Designing a minibinder against a polyketide cyclase family protein

How does a small protein grip a surface where greasy side chains lie beside flexible, positively charged lysines? That is the problem at this site on a Pseudomonadota protein of the polyketide cyclase / dehydrase and lipid transport family. All structures and outcomes here are computed, and none has been tested experimentally.

Target sequence: MAEVNKLVLIEFTPAQMFELVDRCEEYPLFLPWCGGVDLIGRTETITAATLHINYHGIKAHFSTENAKRYPQEMKLRLTDGPFTHLDGHWRFTALGETACKVEFQLRYQFASKLLEKVLGPVFNHIANTFVDSFVKRAGQVYRAGEGSAA

Starting binder, 94 residues: NNNNSSDFGPNGYQIIVNILNLDGTLSFRVELEYDPDEDLDDVIEEILRILAALFDDELILRIYVQDKKGEESNIQYFRKTDGKFHPAPDYKPQ

Here is the predicted structure of the unmutated complex.
Amino acid sequence: MAEVNKLVLIEFTPAQMFELVDRCEEYPLFLPWCGGVDLIGRTETITAATLHINYHGIKAHFSTENAKRYPQEMKLRLTDGPFTHLDGHWRFTALGETACKVEFQLRYQFASKLLEKVLGPVFNHIANTFVDSFVKRAGQVYRAGEGSAA
Amino acid sequence: NNNNSSDFGPNGYQIIVNILNLDGTLSFRVELEYDPDEDLDDVIEEILRILAALFDDELILRIYVQDKKGEESNIQYFRKTDGKFHPAPDYKPQ
């Protein structure tokens, strides 16, 4: 069982950060490891998608159903992929009017020893850089009037 | 690479999978427990199936059985074509 825990404080609101994370179809624009996203469905309380990893010559994919409580929380549940278990949790806690605390927790276990040995380093890198990528993306999107970010 | 030193199965055997770039350089090394009561061909076929799904690039696999003394046996080479790994018995490292 692998576990990743991240916490950052950022000068963007919970709603801004929640919406960046929920807009998974944009992930290929700024996540170098992301080869694509197939959006299965989106409602006010659920986002379901398949994420494609393409990183250092390794391809994999996995699907999640994300239960949402806008703008404070998402809980990620595995629906398909090379894992026996994967759970994730995003929390966005307001810090006054213009900032938030972003928390990300992920726990996972690969379905075989071979998968763990091949995918483990790649997925650990992805999971440990995930939050920082959204921090960088937030600056590009929400300060975009100053630059040409997508 | 990695040096996970203790993945020996029953009677002290492991399967080593070296994932090689086409130029012969090592990309990945995997050590797997091996039970000699299992059919080696069946174990290798499952390894080939999993790795074919994980890599699009042309790669060479060097797969062999190793004991605790470091003795290598059953050395086999595979090359990916048409989405599958096939035996490459004439492979020469560059």
């Amino acid at each position: 069982m692998a576990e990743v825990n991240k916490l950052v404080l950022i000068e963007f609101t919970p709603a801004q950060m929640f919406e960046l994370v929920d807009r998974c179809e944009e992930y290929p624009l700024f996540l170098p490891w992301c080869g694509g996203v197939d959006l299965i469905g989106r409602t006010e309380t659920i986002t379901a998608a398949t994420l494609h990893i393409n990183y250092h010559g390794i391809k994999a994919h996995f699907s999640t159903e994300n239960a949402k409580r806008y703008p404070q929380e998402m809980k990620l549940r595995l629906t398909d992929g090379p894992f026996t278990h994967l759970d994730g949790h995003w929390r966005f806690t307001a810090l006054g009017e213009t900032a938030c605390k972003v928390e990300f927790q992920l726990r996972y276990q690969f379905a075989s020893k071979l998968l763990e040995k091949v995918l483990g380093p790649v997925f650990n890198h992805i999971a440990n850089t995930f939050v920082d990528s959204f921090v960088k993306r937030a600056g590009q999107v929400y300060r975009a009037g100053e630059g040409s970010a997508a | 690479n990695n040096n996970n030193s203790s993945d020996f199965g029953p009677n002290g055997y492991q399967i080593i999978v070296n994932i090689l770039n086409l130029d012969g350089t090592l990309s990945f090394r995997v050590e797997l427990e091996y039970d000699p009561d299992e059919d080696l061909d069946d174990v290798i076929e499952e390894i080939l199936r999993i790795l074919a799904a994980l890599f699009d690039d042309e790669l060479i696999l060097r797969i062999y059985v190793q004991d605790k003394k470091g003795e290598e046996s059953n050395i086999q080479y595979f090359r990916k074509t048409d989405g599958k790994f096939h035996p490459a018995p004439d492979y020469k490292p560059q």

The site joins a target helix, spanning Lys113 to Leu119, with a target strand carrying Ile58 and Lys59. Below, target residues are always marked as such, and all others are the binder's. Each trial makes swaps in the reference, the best design so far, initially the starting binder.

1. What's the verdict on Asn4→Arg + Leu32→Tyr? Prediction: Unfavourable, with weaker binding. Leu32, on the binder's second strand, rests against target Lys113 and Leu114, while loop residue Asn4 has no steady contact. The variant cannot be placed reliably on the target, so its contacts are unknown.

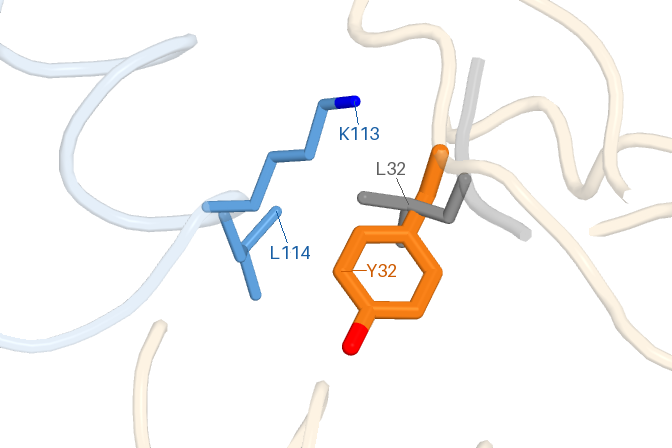
Leu32→Tyr beside target Lys113 and Leu114, with the old side chain gray, the new one orange and target residues blue. Here and below, any dashes link polar atoms that lie close in one sampled model; the description keeps to bonds found in a majority of the models.

2. Does Leu32→Phe affect how the binder binds the target? Prediction: It seems to, as binding weakens. Leucine's fit against target Lys113 and Leu114 gives way to an uncertain pose. Phenylalanine is also hydrophobic, so the trouble probably lies in its larger, flatter shape.

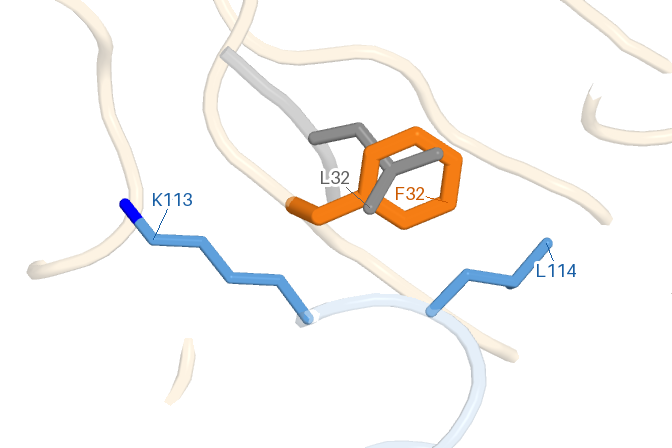
Leu32→Phe beside target Lys113 and Leu114.

3. Would the Leu32→Ser variant bind better or worse than the reference? Prediction: Far worse. Again no dependable pose emerges. Small, polar serine presumably cannot cover target Leu114 as leucine does. Together with the aromatic swaps, this suggests a position suited to a medium-sized aliphatic side chain.

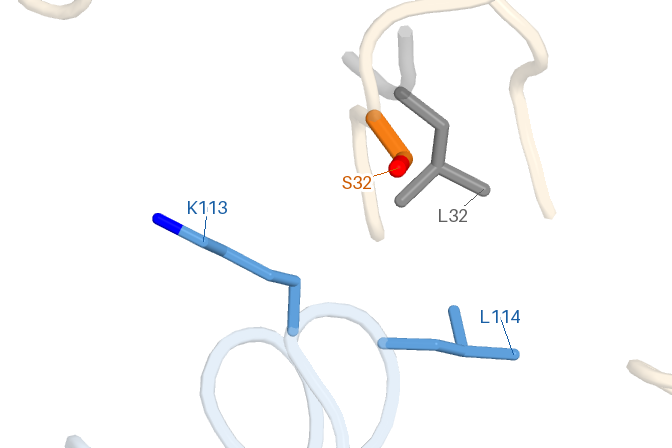
Leu32→Ser beside target Lys113 and Leu114.

4. Is Leu54→Val + Phe55→Gln likely to harm binding? Prediction: Yes, likely harmful. Leu54, on the binder's first helix, meets target Leu115, Val118 and Leu119, and loop residue Phe55 covers target Ile58 and Val118. The variant's placement is uncertain. Both swaps remove hydrophobic surface, so either could be responsible.

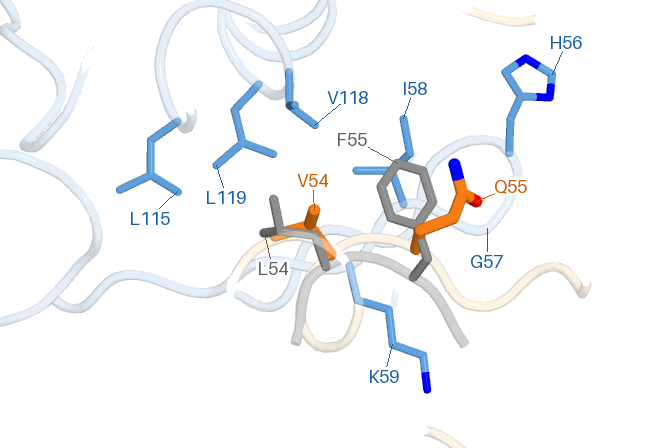
Leu54→Val + Phe55→Gln among target residues including Ile58, Lys59, Leu115, Val118 and Leu119.

5. What's the verdict on Glu31→Pro + Leu51→Val? Prediction: Favourable, as binding improves. On the second strand, Pro31 keeps glutamate's backbone hydrogen bond to target Lys117. On the helix, Val51 only grazes target Leu114, which leucine pressed against. Proline may stiffen the strand, but the contacts do not explain the gain. Both swaps enter the reference.

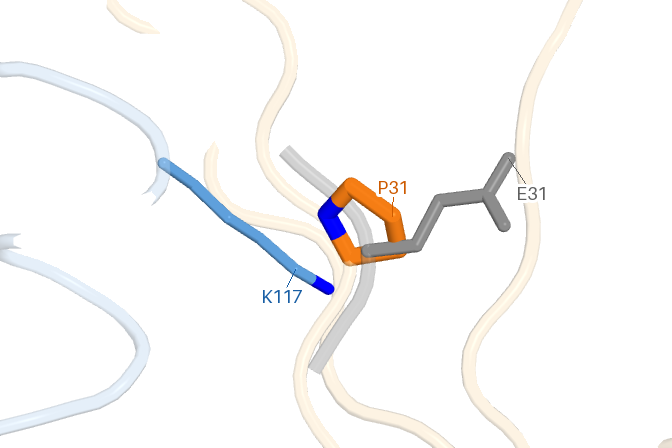
Glu31→Pro beside target Lys117.

6. Does Pro31→Gln + Phe55→Leu affect binding? Prediction: It seems to, as binding weakens sharply. In the reference, Pro31 bonds to target Lys117, and Phe55 lies against target Gly57, Ile58 and Val118. The variant has no trustworthy pose. A looser strand, the missing aromatic ring or both may be the cause.

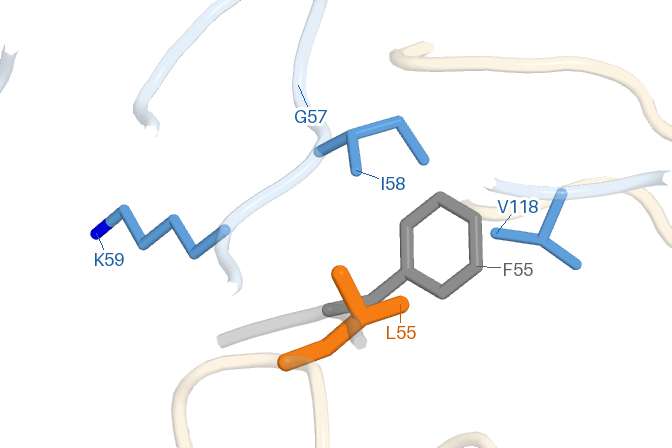
Phe55→Leu with target Gly57, Ile58, Lys59 and Val118.

7. Would Phe28→Gly + Phe55→His bind better or worse than the reference? Prediction: Far worse. Both phenylalanines contact target Ile58 in the reference, and the variant cannot be positioned with confidence. Glycine may loosen the second strand, while histidine offers a more polar ring to a greasy patch.

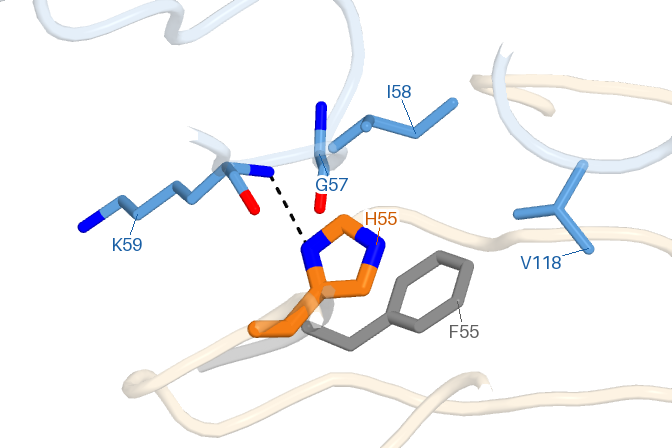
Phe55→His with target Gly57, Ile58, Lys59 and Val118.

8. Is Phe28→Lys likely to harm binding? Prediction: No, likely beneficial. This strand position trades its contact with target Ile58 for one with target Val118, while Leu54 loses touch with target Leu119. Lysine's hydrocarbon stem can plausibly supply packing while its charged tip stays in water. Lys28 joins the reference.

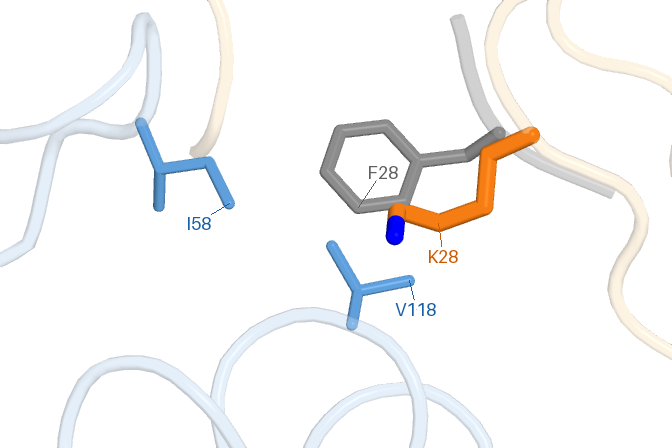
Phe28→Lys with target Ile58 and Val118.

9. What's the verdict on Lys28→Phe + Ile47→Tyr? Prediction: Unfavourable, with much weaker binding. Lys28 meets target Val118 and helix residue Ile47 meets target Leu114, but neither replacement holds a steady contact, and the binder shifts. Earlier references accommodate Phe28, which casts suspicion on the bulky tyrosine for the shift, though it is not tested alone.

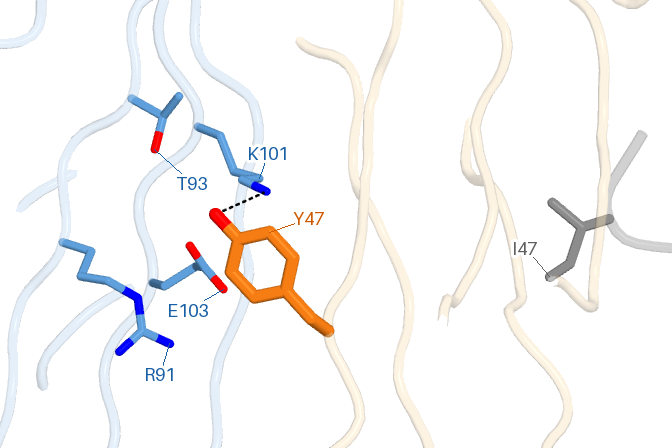
Ile47→Tyr, with the old binder laid onto the new pose, near target Arg91, Thr93, Lys101 and Glu103.

10. Does Ala53→Leu + Asp56→Glu affect binding? Prediction: It seems to, as binding weakens greatly. Helix position 53 only brushes target Lys59 with either side chain. In the following loop, Glu56 keeps aspartate's packing and salt bridge with that lysine. These unchanged contacts leave the loss unexplained.

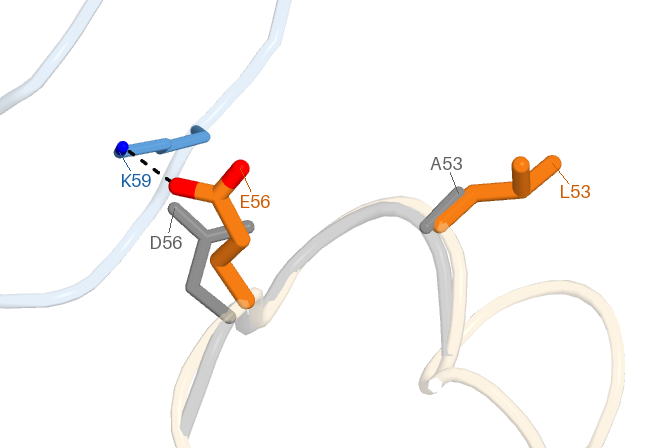
Ala53→Leu + Asp56→Glu beside target Lys59.

11. Would Asp57→Gln bind better or worse than the reference? Prediction: Neither; about the same. Asp57 sits in a loop with no lasting target contact, and glutamine just reaches target Gly57. The position seems peripheral, and the reference keeps aspartate.

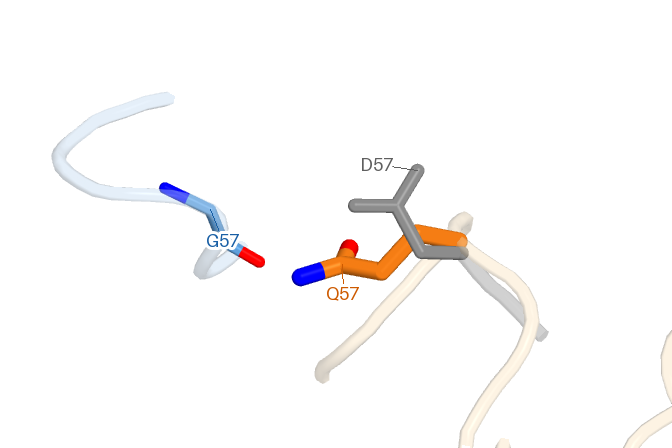
Asp57→Gln beside target Gly57.

12. Is Pro31→Tyr + Ala53→Leu likely to harm binding? Prediction: Yes, likely very harmful. Tyr31 retains the backbone bond to target Lys117, position 53 still skims target Lys59, and Leu54 regains target Leu119, so the contacts offer no explanation. Ala53→Leu also appears in trial 10, making it a suspect without isolating it.

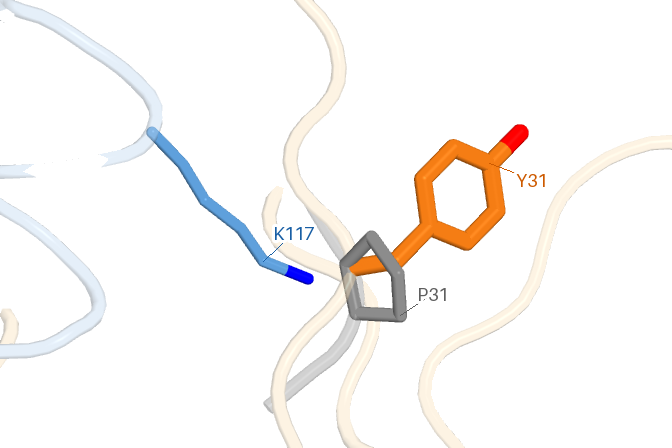
Pro31→Tyr beside target Lys117.

13. What's the verdict on Ile47→Leu + Phe55→Ile? Prediction: Unfavourable, with far weaker binding. Leu47 preserves the packing against target Leu114. Ile55, however, makes only glancing contacts where phenylalanine sits firmly on target Ile58 and Val118. Losing the broad ring is the likelier cause, although the swaps come together.

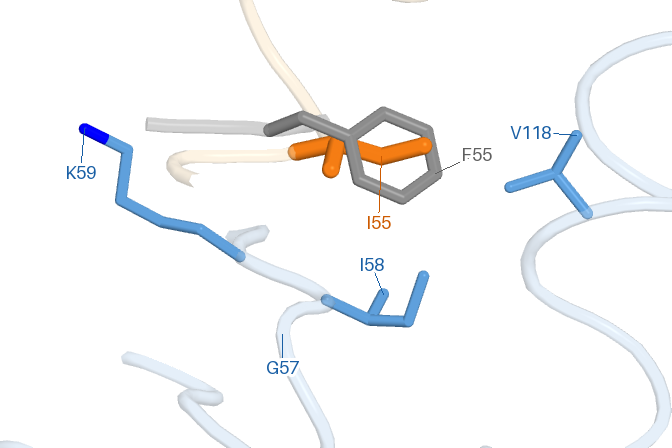
Phe55→Ile with target Gly57, Ile58, Lys59 and Val118.

14. Does Ser27→Arg + Ile47→Ser affect binding? Prediction: It seems to, as binding improves. On the second strand, Arg27 lightly touches target His56 and Gly57, where serine has no steady partner. Ser47 gives up most of isoleucine's contact with target Leu114. Such faint contacts hardly explain the gain, and neither swap can take sole credit. Both pass into the reference.

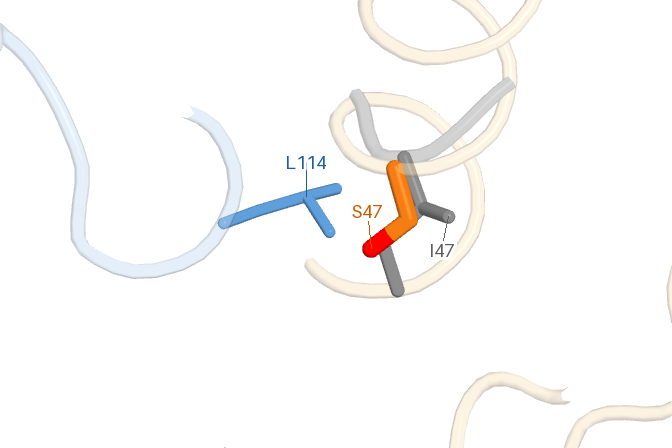
Ile47→Ser beside target Leu114.

15. Would Val30→Tyr bind better or worse than the reference? Prediction: Worse. Tyrosine keeps this strand position's contacts with target Leu114 and Lys117 and adds target Val118, which Lys28 loses. Leu54 meanwhile exchanges target Leu115 for target Ala60 and Leu119. The large ring may gain its contact by disturbing its neighbours.

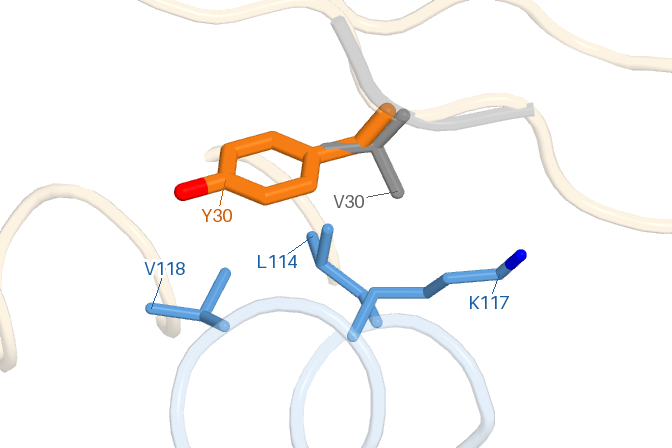
Val30→Tyr with target Leu114, Lys117 and Val118.

16. Is Leu54→Ser + Asp56→Asn likely to harm binding? Prediction: Yes, likely very harmful. Ser54 keeps the backbone-to-backbone hydrogen bond with target Lys59 but loses leucine's packing against target Leu115 and Val118. Neutral Asn56 still touches target Lys59, without the salt bridge. The backbone bond apparently cannot make up for the combined losses.

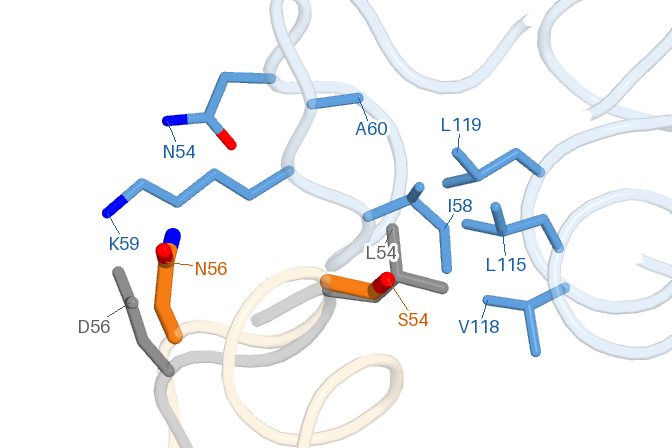
Leu54→Ser + Asp56→Asn among target residues including Ile58, Lys59, Leu115 and Val118.

17. What's the verdict on Asp7→Trp + Leu54→Glu? Prediction: Unfavourable, with much weaker binding. Loop residue Asp7 forms a salt bridge with target Lys117, which tryptophan cannot do. Glutamate would put a charge where Leu54 meets target Leu115 and Val118. With no reliable pose for the variant, both explanations remain inferences.

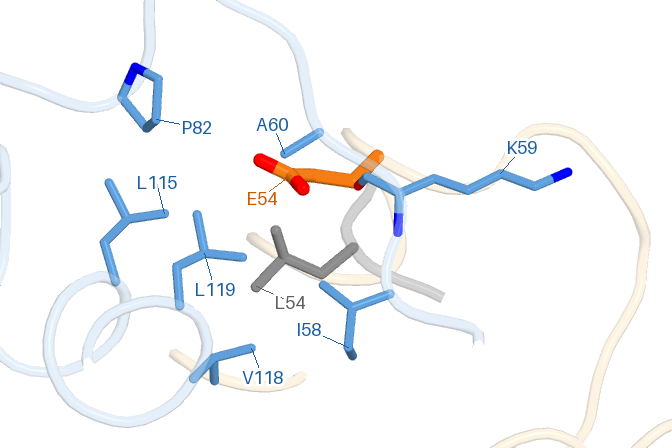
Leu54→Glu among target residues including Lys59, Leu115, Val118 and Leu119.

The best design overall is the reference from trial 14, carrying Ser27→Arg + Phe28→Lys + Glu31→Pro + Ile47→Ser + Leu51→Val. It is predicted to bind far better than the start, and its interface is modelled with confidence.

Final binder: NNNNSSDFGPNGYQIIVNILNLDGTLRKRVPLEYDPDEDLDDVIEESLRIVAALFDDELILRIYVQDKKGEESNIQYFRKTDGKFHPAPDYKPQ

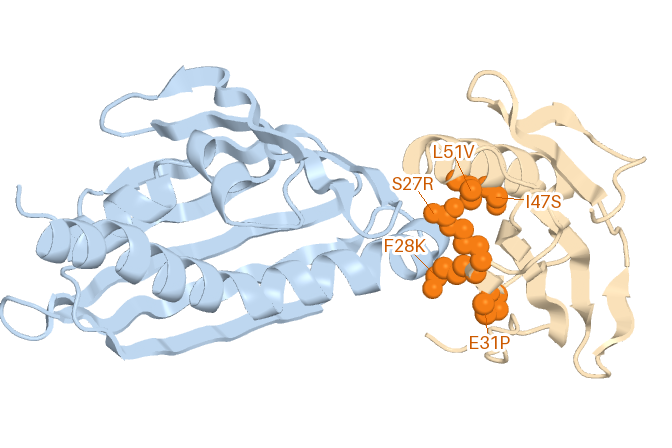
The final complex, with the target pale blue, the binder pale orange and side chains that differ from the start as orange spheres.

What does this target want from a binder? The predictions favour a closely fitted hydrophobic centre: aliphatic Val30, Leu32, Ile50 and Leu54 against the target helix, and aromatic Phe55 spanning target Ile58 and Val118. Around it, acidic Asp7 and Asp56 pair with target Lys117 and Lys59, and the backbones of Pro31 and Leu54 hydrogen-bond to those same lysines. Lysine is preferred to phenylalanine at position 28, and the best design manages with smaller side chains at 47 and 51.

The predictions argue against aromatic rings at binder positions 30 and 32, and against serine at 32. On the less direct evidence of paired swaps, they also discourage replacing Leu54 or Phe55, altering the two salt-bridging aspartates, or placing leucine at 53 or tyrosine at 47.